The binder covered a helical surface of a death domain-containing protein. Much of this surface was acidic, lined with glutamates and aspartates, but it also presented several arginines, a histidine and patches of nonpolar side chains.

Target sequence: MIQYLSQRENEVEHINSICFRLFDIWCERRCVTPLGYLMHCWPLVDSGPKAVRRVGETLRELRKWHQAELDSDVAAMLRELSDCVDEVLLRVVPEPPALRGIRLSS

The binder was an antibody Fv, made of a heavy-chain variable domain (VH) and a light-chain variable domain (VL).

Starting design: VH: QVQLVQSGAEVKKPGASVKVSCKASGYTFTDSYMHWVRQAPGQGLEWMGRIGPSPALLKYAPRLQDRVTMTRDTSTSTVYMELSSLRSEDTAVYYCARRVLYSREYFYWGQGTTVTVSS VL: DVVMTQSPLSLPVTLGQPASISCKSSQSILSVFGDERLNWFQQRPGQSPRRLIYEASKRDSGVPDRFSGSGSGTDFTLKISRVEAEDVGVYYCMQDLYFPQTFGQGTRLEIK

Modelled complex:
């Protein structure tokens, strides 16, 4: 029980850390399109699987439609983010209620 | 170009513990995941767990989580795997393997450490 | 756990001929990002494993192009277009989408 919840919290915090780095990079480089995608899925409304899935799906669409605008370092960060999203979604079945948004709602 | 050098062979009795080290040559551990995989004699590969650049990225195989501990020392670029309460079934070659962050096309293995558990 | 099933388990091949190894997963290993999370490893006699293929079809750095991977969903294939003497060893598929990560049983490739 305790290990499961601690592991999930750590994984979601890592997702947030990658998203923070992407946000900083895209702000610094003035990359409006990738920032627009990120802002549709982040910050997370809660730590639930629906919010995490939206990050994965939104940024998959960014990669699919706008790959030419993604520098190699950003593309690598998106691949790591993909690993993290998959780990959260595919190891958590079923989802607990979405009352854990305190960390993710800001 | 990356070398992973593991500690030497060990012979242990049932009930003891073993701690295997894996030192990454010339690179910091914080740029990679370090996996541990074992192979019993004549058998296939079994994933044991991994330690990553942050505590959020530490995972153990569920079957082993009560007995395995993975730690790192970033100052020496060394990862340790400790397996306690050893059984004869734990006799295997233990490998560390490095996945480089942000470059999935690089995956490096240590030379292996033979651990023999016998009474 | 996701079960990875390889066939054949033993594969004798004549030098210079093609070889094909099948790997089937007990469930889809397609990520949310759309990548097939299937890896192929080679273990030569007496050596550590070496990854050949990641994401079902992408070769690792330094892997010869006679090695190719394909497949999707649950069905994956490793092909060697022309087997060389150095290709002798055991080949493992591995999925890294579901926890815990799991390997196939291995396919031993031998020269006839």
């Amino acid at each position: 029980m305790i290990q499961y919840l601690s592991q999930r919290e750590n994984e979601v915090e890592h997702i947030n850390s990658i998203c923070f780095r992407l946000f900083d990079i895209w702000c610094e480089r003035r990359c409006v399109t990738p920032l627009g995608y990120l802002m549709h899925c982040w910050p997370l409304v809660d730590s639930g699987p629906k919010a995490v899935r939206r990050v994965g799906e939104t940024l998959r669409e960014l990669r699919k439609w706008h790959q030419a605008e993604l520098d190699s370092d950003v593309a690598a960060m998106l691949r790591e983010l993909s690993d993290c999203v998959d780990e959260v979604l595919l190891r958590v079945v079923p989802e607990p209620p979405a009352l854990r948004g305190i960390r993710l709602s800001s | 170009q990356v070398q992973l050098v593991q500690s030497g062979a060990e012979v242990k009795k049932p009930g003891a513990s073993v701690k295997v080290s894996c030192k990454a040559s010339g690179y910091t551990f914080t740029d990679s995941y370090m996996h541990w995989v074992r192979q019993a004699p004549g058998q296939g590969l079994e994933w044991m767990g991994r330690i990553g650049p942050s505590p959020a990225l530490l995972k153990y195989a569920p079957r082993l989580q009560d007995r395995v501990t993975m730690t790192r020392d970033t100052s020496t670029s060394t990862v340790y795997m400790e397996l306690s309460s050893l059984r004869s079934e734990d006799t295997a070659v233990y490998y560390c393997a490095r996945r480089v962050l942000y470059s999935r096309e690089y995956f490096y293995w240590g030379q292996g450490t033979t651990v023999t558990v016998s009474s | 756990d996701v079960v990875m099933t390889q066939s054949p388990l033993s594969l004798p091949v004549t030098l210079g001929q093609p070889a094909s190894i099948s790997c089937k997963s007990s469930q889809s290993i397609l990520s949310v990002f759309g990548d097939e999370r299937l890896n192929w490893f080679q273990q030569r006699p007496g050596q550590s494993p070496r990854r050949l293929i990641y994401e079902a079809s992408k070769r690792d750095s330094g892997v010869p192009d006679r090695f190719s991977g394909s497949g999707s969903g649950t069905d994956f294939t490793l092909k060697i277009s022309r087997v060389e003497a150095e290709d002798v060893g055991v080949y493992y598929c591995m999925q890294d989408l579901y926890f815990p990560q799991t390997f196939g049983q291995g396919t031993r490739l031998e020269i006839k």

Residues are numbered sequentially along each chain, not by an antibody scheme. Binder residues carry the label VH or VL, and unlabelled residues belong to the target. Every structure and every change in binding described here came from computation, not experiment.

In the starting model, CDR-H2 lay against Asn10, Glu11 and His14, while CDR-H3 covered the stretch from Ala76 to Asp83. CDR-L1 reached the region from Gly56 to Arg63, and CDR-L3 rested on Asp86 and Leu90. Each step mutated the running best, which at first was this starting design.

The first step combined VH Tyr33 to Phe, VH Arg50 to Ser and VL Asp35 to Glu. The predicted effect was strongly negative, and the starting design stayed. VH Tyr33 had hydrogen-bonded to Glu80, VH Arg50 had formed a salt bridge with Glu87, and VL Asp35 had paired with Arg63. Phenylalanine lacks the hydroxyl and serine the charge, while glutamate keeps its charge on a longer arm. Any of these could have mattered, but the variant could not be placed reliably on the target.

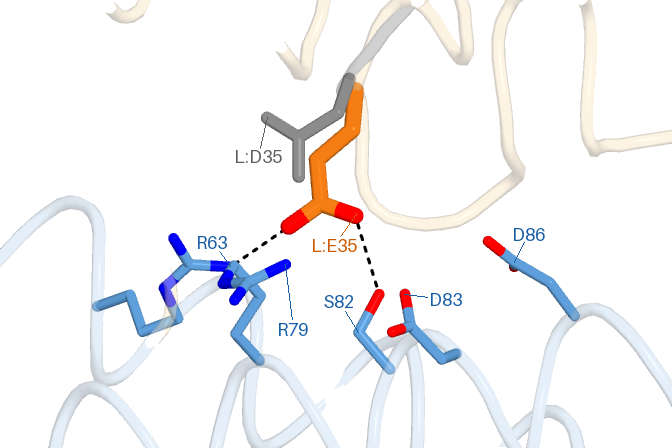
VL Asp35 to Glu, with the old side chain in gray, the new one in orange and target residues, including Arg63, Arg79 and Ser82, in blue. In every panel, a dashed line is a polar contact in that particular model; the description keeps to bonds found in a majority of the models.

Next came VH Lys59 to Pro in CDR-H2, which was predicted to be very harmful and was dropped. The lysine had made a salt bridge with Glu11, although it also sat near the like charge of Arg91. No dependable model of the new complex emerged. Proline removes the charge and constrains the backbone, so either a lost ion pair or a distorted loop could have been responsible.

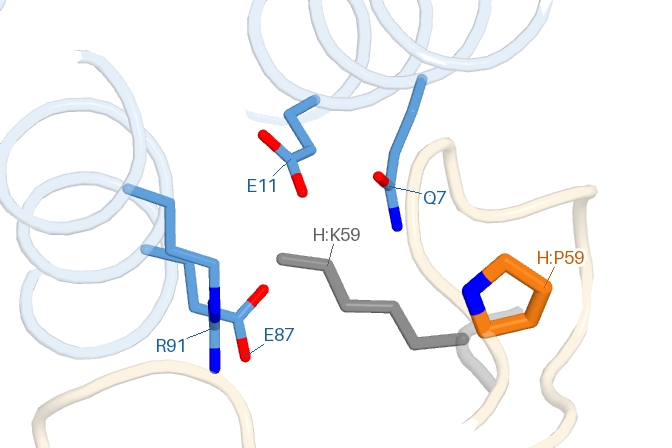
VH Lys59 to Pro, overlaid on the earlier pose, with Gln7, Glu11, Glu87 and Arg91.

At the neighboring position, VH Leu58 to Asn had a positive predicted effect and gave a new running best. The leucine had only grazed Gln7, and the asparagine made no lasting contact. The binder shifted on the target, and VL Val32 lost its packing against Gly56. These contacts did not explain the gain.

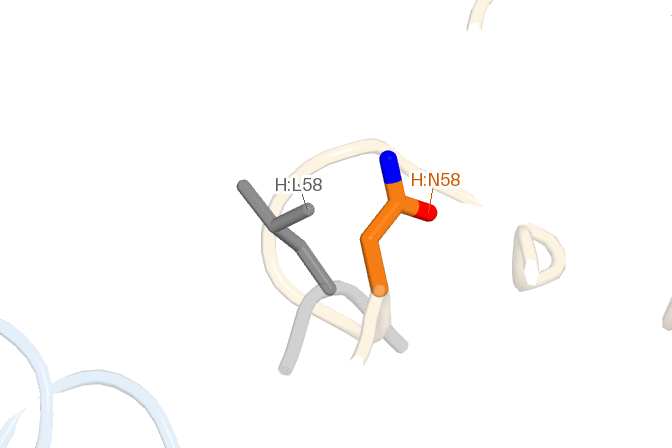
VH Leu58 to Asn, with no target residue near enough to be drawn.

The fourth step introduced VH Lys59 to His, VL Glu55 to Trp and VL Leu97 to Val. Together they were predicted to be very harmful, and none was kept. In the running best, VH Lys59 had paired with Glu11 and VL Glu55 with Arg79, while VL Leu97 had lain against Asp86 and Leu90. The variant's position was uncertain, but a mostly neutral histidine and a bulky tryptophan would be poor substitutes in salt bridges, and valine has less reach than leucine.

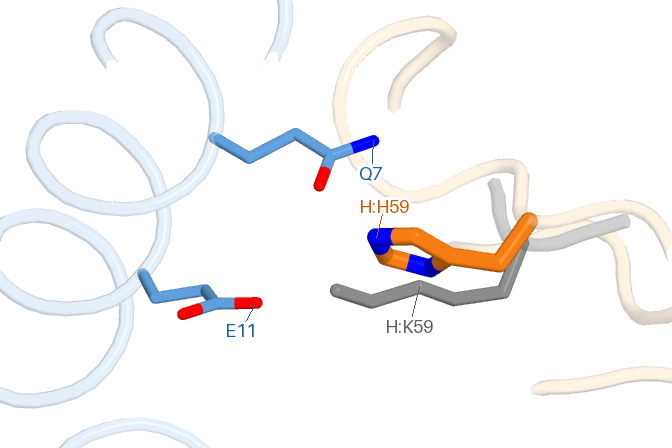
VH Lys59 to His, overlaid on the earlier pose, beside Gln7 and Glu11.

For VH Tyr33 to Asn, VH Arg99 to Gln and VL Glu55 to Ala, the predicted effect was strongly negative, leaving the running best unchanged. VH Tyr33 had packed against Glu80. VH Arg99 had bridged to Asp83 while lying against the similarly charged Arg79, itself the partner of VL Glu55. Removing a ring and both binder charges may have dismantled this network, though the model offered no trustworthy arrangement to inspect.

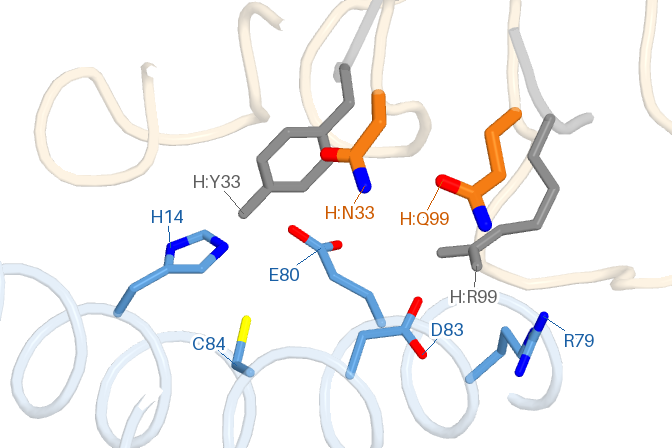
VH Tyr33 to Asn and VH Arg99 to Gln, overlaid on the earlier pose, near His14, Arg79, Glu80 and Asp83.

The sixth step brought VH Ser54 to His, VL Gly34 to Glu and VL Arg37 to Lys. The predicted effect was strongly positive, and all three entered the running best. VL Gly34 had scarcely reached Arg60, whereas the glutamate packed against it, placing an acid beside a base. VL Arg37 had bridged to Asp83 and Asp86 but lay close to Arg79; the lysine kept the Asp83 bridge without that like-charge approach. VH position 54 had no stable contact before or after.

The binder also moved, bringing VH Tyr102 against Glu80 and VH Arg104 against Arg79 and into a salt bridge with Asp83, while CDR-L1 gave up packing on Val85 and Leu89. Better charge matching in CDR-L1 was a plausible cause of the gain, but no mutation was tested alone.

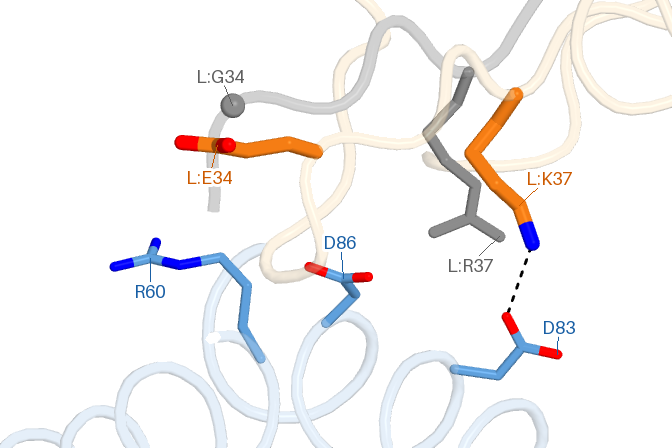
VL Arg37 to Lys and VL Gly34 to Glu, with Arg60, Asp83 and Asp86.

VL Ser31 to Ala, VL Asp35 to Met and VL Tyr98 to Arg followed, a set predicted to be very harmful and not retained. Methionine replaced the salt bridge to Arg63 with glancing contacts, and arginine only brushed Leu90, where the tyrosine had packed. VL Ala31, like the serine, hardly met the target. As the binder shifted, VH Glu105 gained a bridge to Arg79, but VH Leu101 left Glu80 and VH Tyr102 left Arg21. The lost pairing and packing probably outweighed the gains.

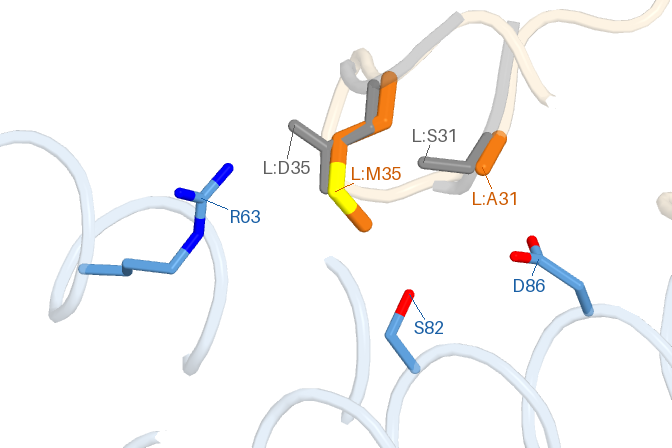
VL Asp35 to Met and VL Ser31 to Ala, with Arg63, Ser82 and Asp86.

The eighth step, VH Tyr102 to Leu with VL Ser31 to Gln and VL Phe33 to Ile, had a large negative predicted effect and was discarded. VH Tyr102 had hydrogen-bonded to Arg21 and covered Ala76, Met77 and Glu80. VL Phe33 had nestled among Gly56, Leu59, Arg60, Arg63, Leu78 and Ser82. With no reliable structure for the variant, one could only infer that branched side chains replaced these flat rings poorly, or that glutamine crowded the space by Ser82 and Asp86.

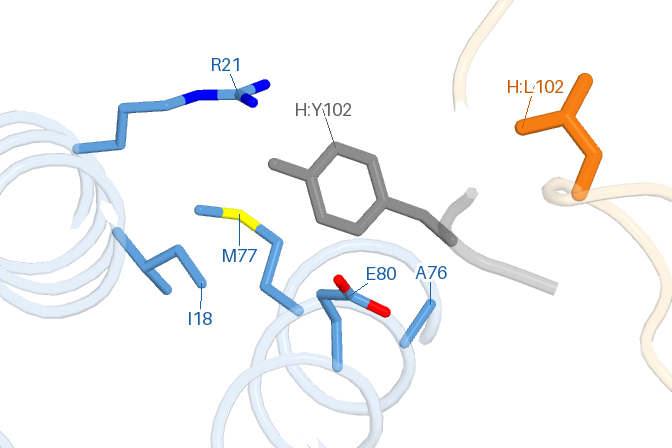
VH Tyr102 to Leu, overlaid on the earlier pose, with Arg21, Ala76, Met77 and Glu80.

The ninth step combined VH Pro53 to Tyr, VH Asn58 to Leu and VL Phe99 to Leu. It was predicted to be helpful and became the running best, restoring the original leucine at VH position 58. The proline had made no consistent contact, but the tyrosine packed against His14 and Glu80 and hydrogen-bonded to both. Nearby, VH His54 now bonded to Glu13 and lay on His14, and VH Ala56 reached Glu11.

VH Leu58 stayed clear of the target, and VL Leu99 packed against Glu87 as the phenylalanine had. VH Arg99 lost a bridge to Glu80, and VH Tyr102 lost some packing. The closer engagement of CDR-H2 was a likely explanation, although the result belonged to the three mutations together.

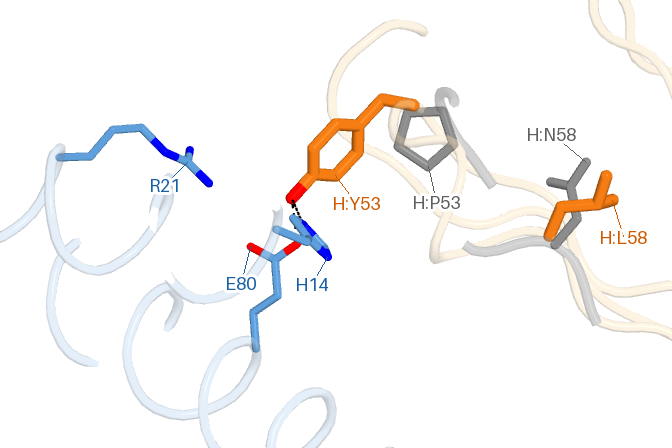
VH Pro53 to Tyr and VH Asn58 to Leu, with His14, Arg21 and Glu80.

With VL Ser31 to His, VL Phe33 to Glu and VL Tyr98 to Leu, the predicted effect was strongly negative, so the running best stood. The variant found no convincing placement. Glutamate would have put a charge where the ring had met Leu59 and Leu78, histidine would have added bulk beside Ser82 and Asp86, and leucine might have covered Leu90 less well.

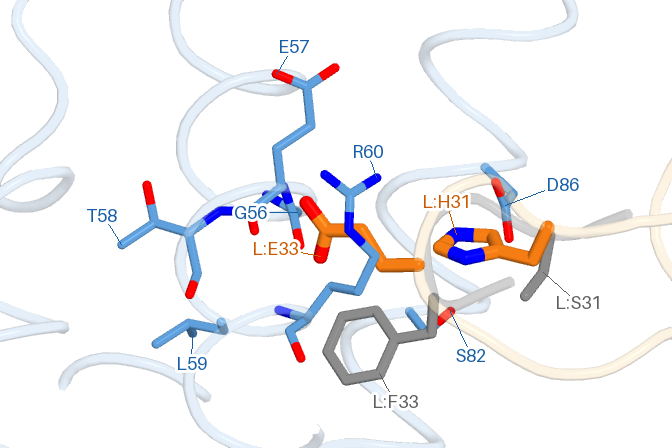
VL Phe33 to Glu and VL Ser31 to His, overlaid on the earlier pose, near Gly56, Leu59, Arg60, Ser82 and Asp86.

VL Ser31 to Asn, made alone, was predicted to be harmful and was not adopted. The serine had only skimmed Ser82 and Asp86, whereas asparagine hydrogen-bonded to both. However, the adjacent VL Val32 left Ser82 and Val85 for Leu89, and VH Tyr33 lost its hydrogen bond to Glu80. New hydrogen bonds must repay the cost of displacing water, and these apparently did not also make up for the disturbed contacts.

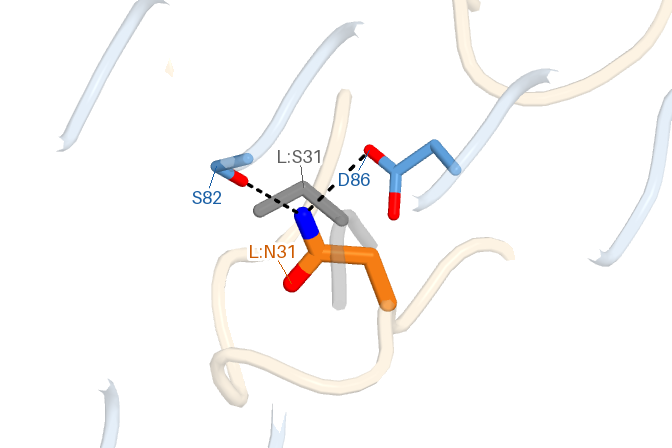
VL Ser31 to Asn, beside Ser82 and Asp86.

The twelfth step joined VH Leu57 to Gln, VH Tyr102 to Asp and VL Phe33 to Tyr. Its predicted effect was strongly negative, and it was set aside. The glutamine stayed on His14 and added a hydrogen bond to Glu80, but the aspartate kept none of the tyrosine's contacts with Arg21, Met77 and Glu80. VL Tyr33 lost the packing on Leu59, Arg60 and Leu78 and the backbone hydrogen bond to Arg63, suggesting that the site accommodated a hydroxyl poorly. VH Tyr53 also came away from His14.

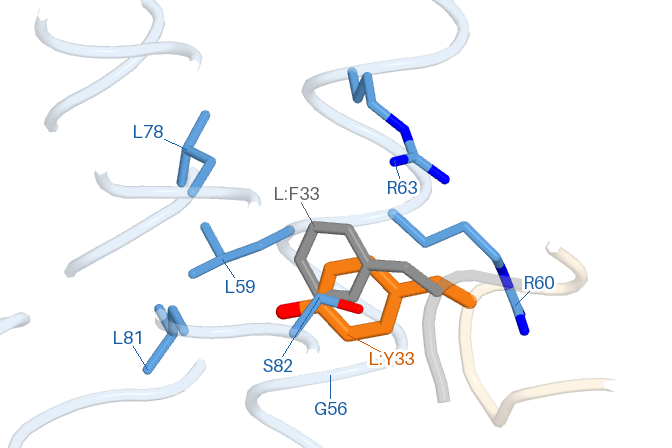
VL Phe33 to Tyr, among Gly56, Leu59, Arg60, Arg63, Leu78 and Ser82.

In CDR-H1, VH Asp31 to Lys was predicted to be harmless but no real improvement, and the running best remained. The aspartate had made no persistent contact. The lysine approached the like charge of Arg21, and VH Tyr102 lost its hold on Arg21, Met77 and Glu80. The contacts did not explain why this cost so little, and they cautioned against blaming earlier losses on that tyrosine alone.

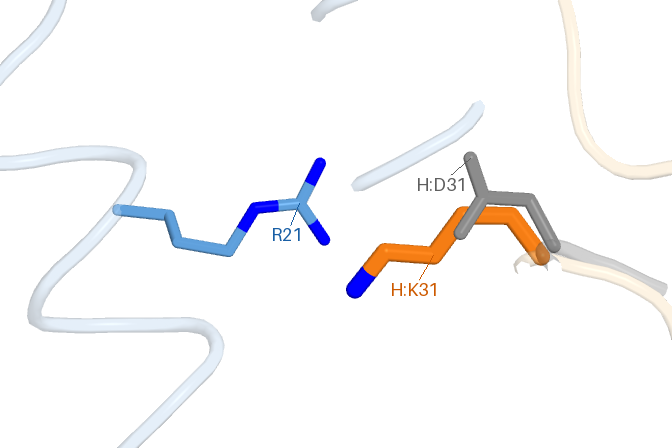
VH Asp31 to Lys, near Arg21.

In CDR-H3, VH Leu101 to Tyr had a roughly neutral predicted effect and was not carried forward. Leucine had packed against Glu80. Tyrosine did so too, extended to Arg79 and hydrogen-bonded to Asp83, while VH Ala56 lost contact with His14. A broader footprint at one position thus brought no clear gain in predicted binding.

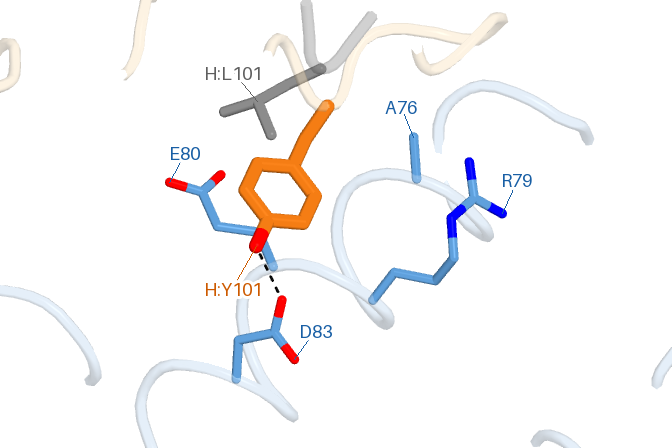
VH Leu101 to Tyr, with Ala76, Arg79, Glu80 and Asp83.

The fifteenth step comprised VH Leu101 to Ile, VL Ser31 to Asn and VL Glu34 to Gly, which were predicted to be very harmful and were dropped. Isoleucine lay on Ala76 and Arg79 instead of Glu80, and glycine gave up the packing and salt bridge that VL Glu34 had by then formed with Arg60. VL Asn31 repeated its earlier hydrogen bonds, with the same displacement of VL Val32. Because the asparagine alone had cost less, one or both of the other mutations probably added to the penalty.

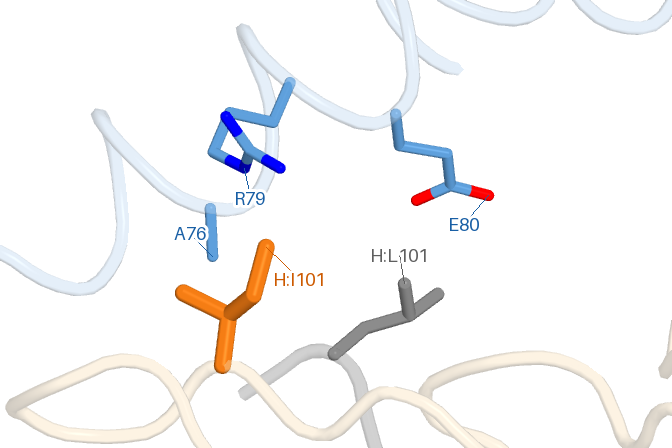
VH Leu101 to Ile, with Ala76, Arg79 and Glu80.

VH Arg99 to Asn, VH Leu101 to Glu and VL Ser31 to Tyr together had a large negative predicted effect, and the running best held. The complex could not be modelled with confidence. Exchanging the arginine that paired with Asp83 for a neutral residue and placing an acid beside Glu80 probably set CDR-H3 against the local charge. Tyrosine may also have been too large for the serine's place.

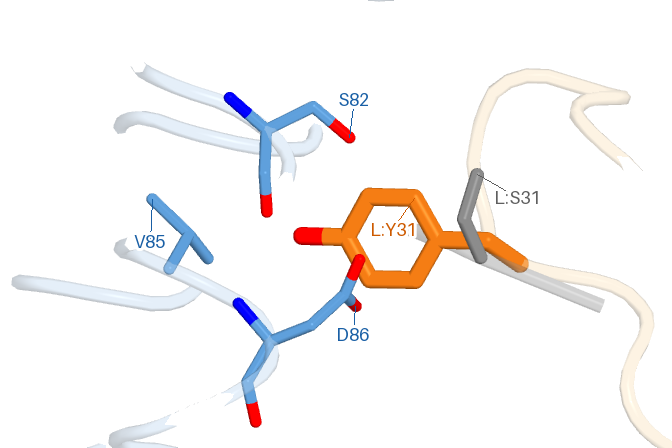
VL Ser31 to Tyr, overlaid on the earlier pose, with Ser82, Val85 and Asp86.

The seventeenth step changed adjacent CDR-L1 residues: VL Ser31 to Val, VL Val32 to Phe and VL Phe33 to Asn. This was predicted to be very harmful and was not kept. VL Val32 had fitted against Gly56, Ser82, Val85 and Asp86, with backbone hydrogen bonds to Arg60 and Asp86. The new binding geometry was unresolved, but enlarging that residue while replacing the neighboring ring with a small polar group plausibly spoiled the loop's fit.

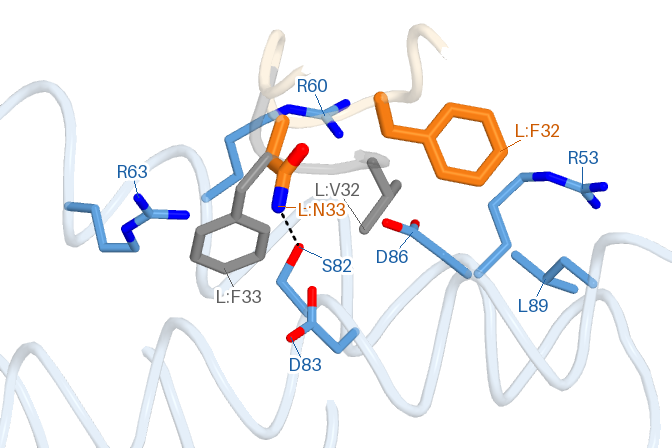
VL Val32 to Phe and VL Phe33 to Asn, near Arg60, Arg63, Ser82, Asp86 and Leu89.

The overall best was therefore the design from the ninth step, with a confidently modelled interface and a large predicted improvement over the start. It carried VH Pro53 to Tyr, VH Ser54 to His, VL Gly34 to Glu, VL Arg37 to Lys and VL Phe99 to Leu.

Final design: VH: QVQLVQSGAEVKKPGASVKVSCKASGYTFTDSYMHWVRQAPGQGLEWMGRIGYHPALLKYAPRLQDRVTMTRDTSTSTVYMELSSLRSEDTAVYYCARRVLYSREYFYWGQGTTVTVSS VL: DVVMTQSPLSLPVTLGQPASISCKSSQSILSVFEDEKLNWFQQRPGQSPRRLIYEASKRDSGVPDRFSGSGSGTDFTLKISRVEAEDVGVYYCMQDLYLPQTFGQGTRLEIK

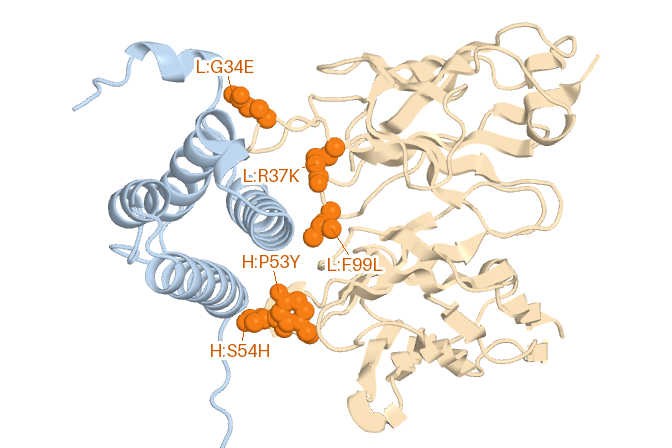
The final complex, with the target in pale blue, the binder in pale orange and side chains that differ from the start as orange spheres.

Against this target, the predictions favored a closely fitted CDR-L1, with small VL Ser31, compact VL Val32 and the nonpolar ring of VL Phe33 lying against Leu59 and Leu78. Around it, they favored charges matched locally. Acidic VL Glu34 and VL Asp35 faced Arg60 and Arg63, and VL Glu55 and VH Glu105 faced Arg79. Basic VL Lys37 and VH Arg99 met Asp83, VH Arg50 met Glu87, and VH Lys59 met Glu11. Rings able to hydrogen-bond, at VH positions 33, 53, 54 and 102, suited the patch formed by Glu13, His14, Arg21 and Glu80, while VL Leu97 and VL Tyr98 covered Leu90.

The predictions disfavored proline at VH position 59 and asparagine at VL position 31, each tested alone. They also disfavored every combination that replaced VL Phe33 or removed the charge from a salt bridge, although individual contributions there remained uncertain. Added contacts were no guarantee of better predicted binding, particularly when they displaced packing that was already in place.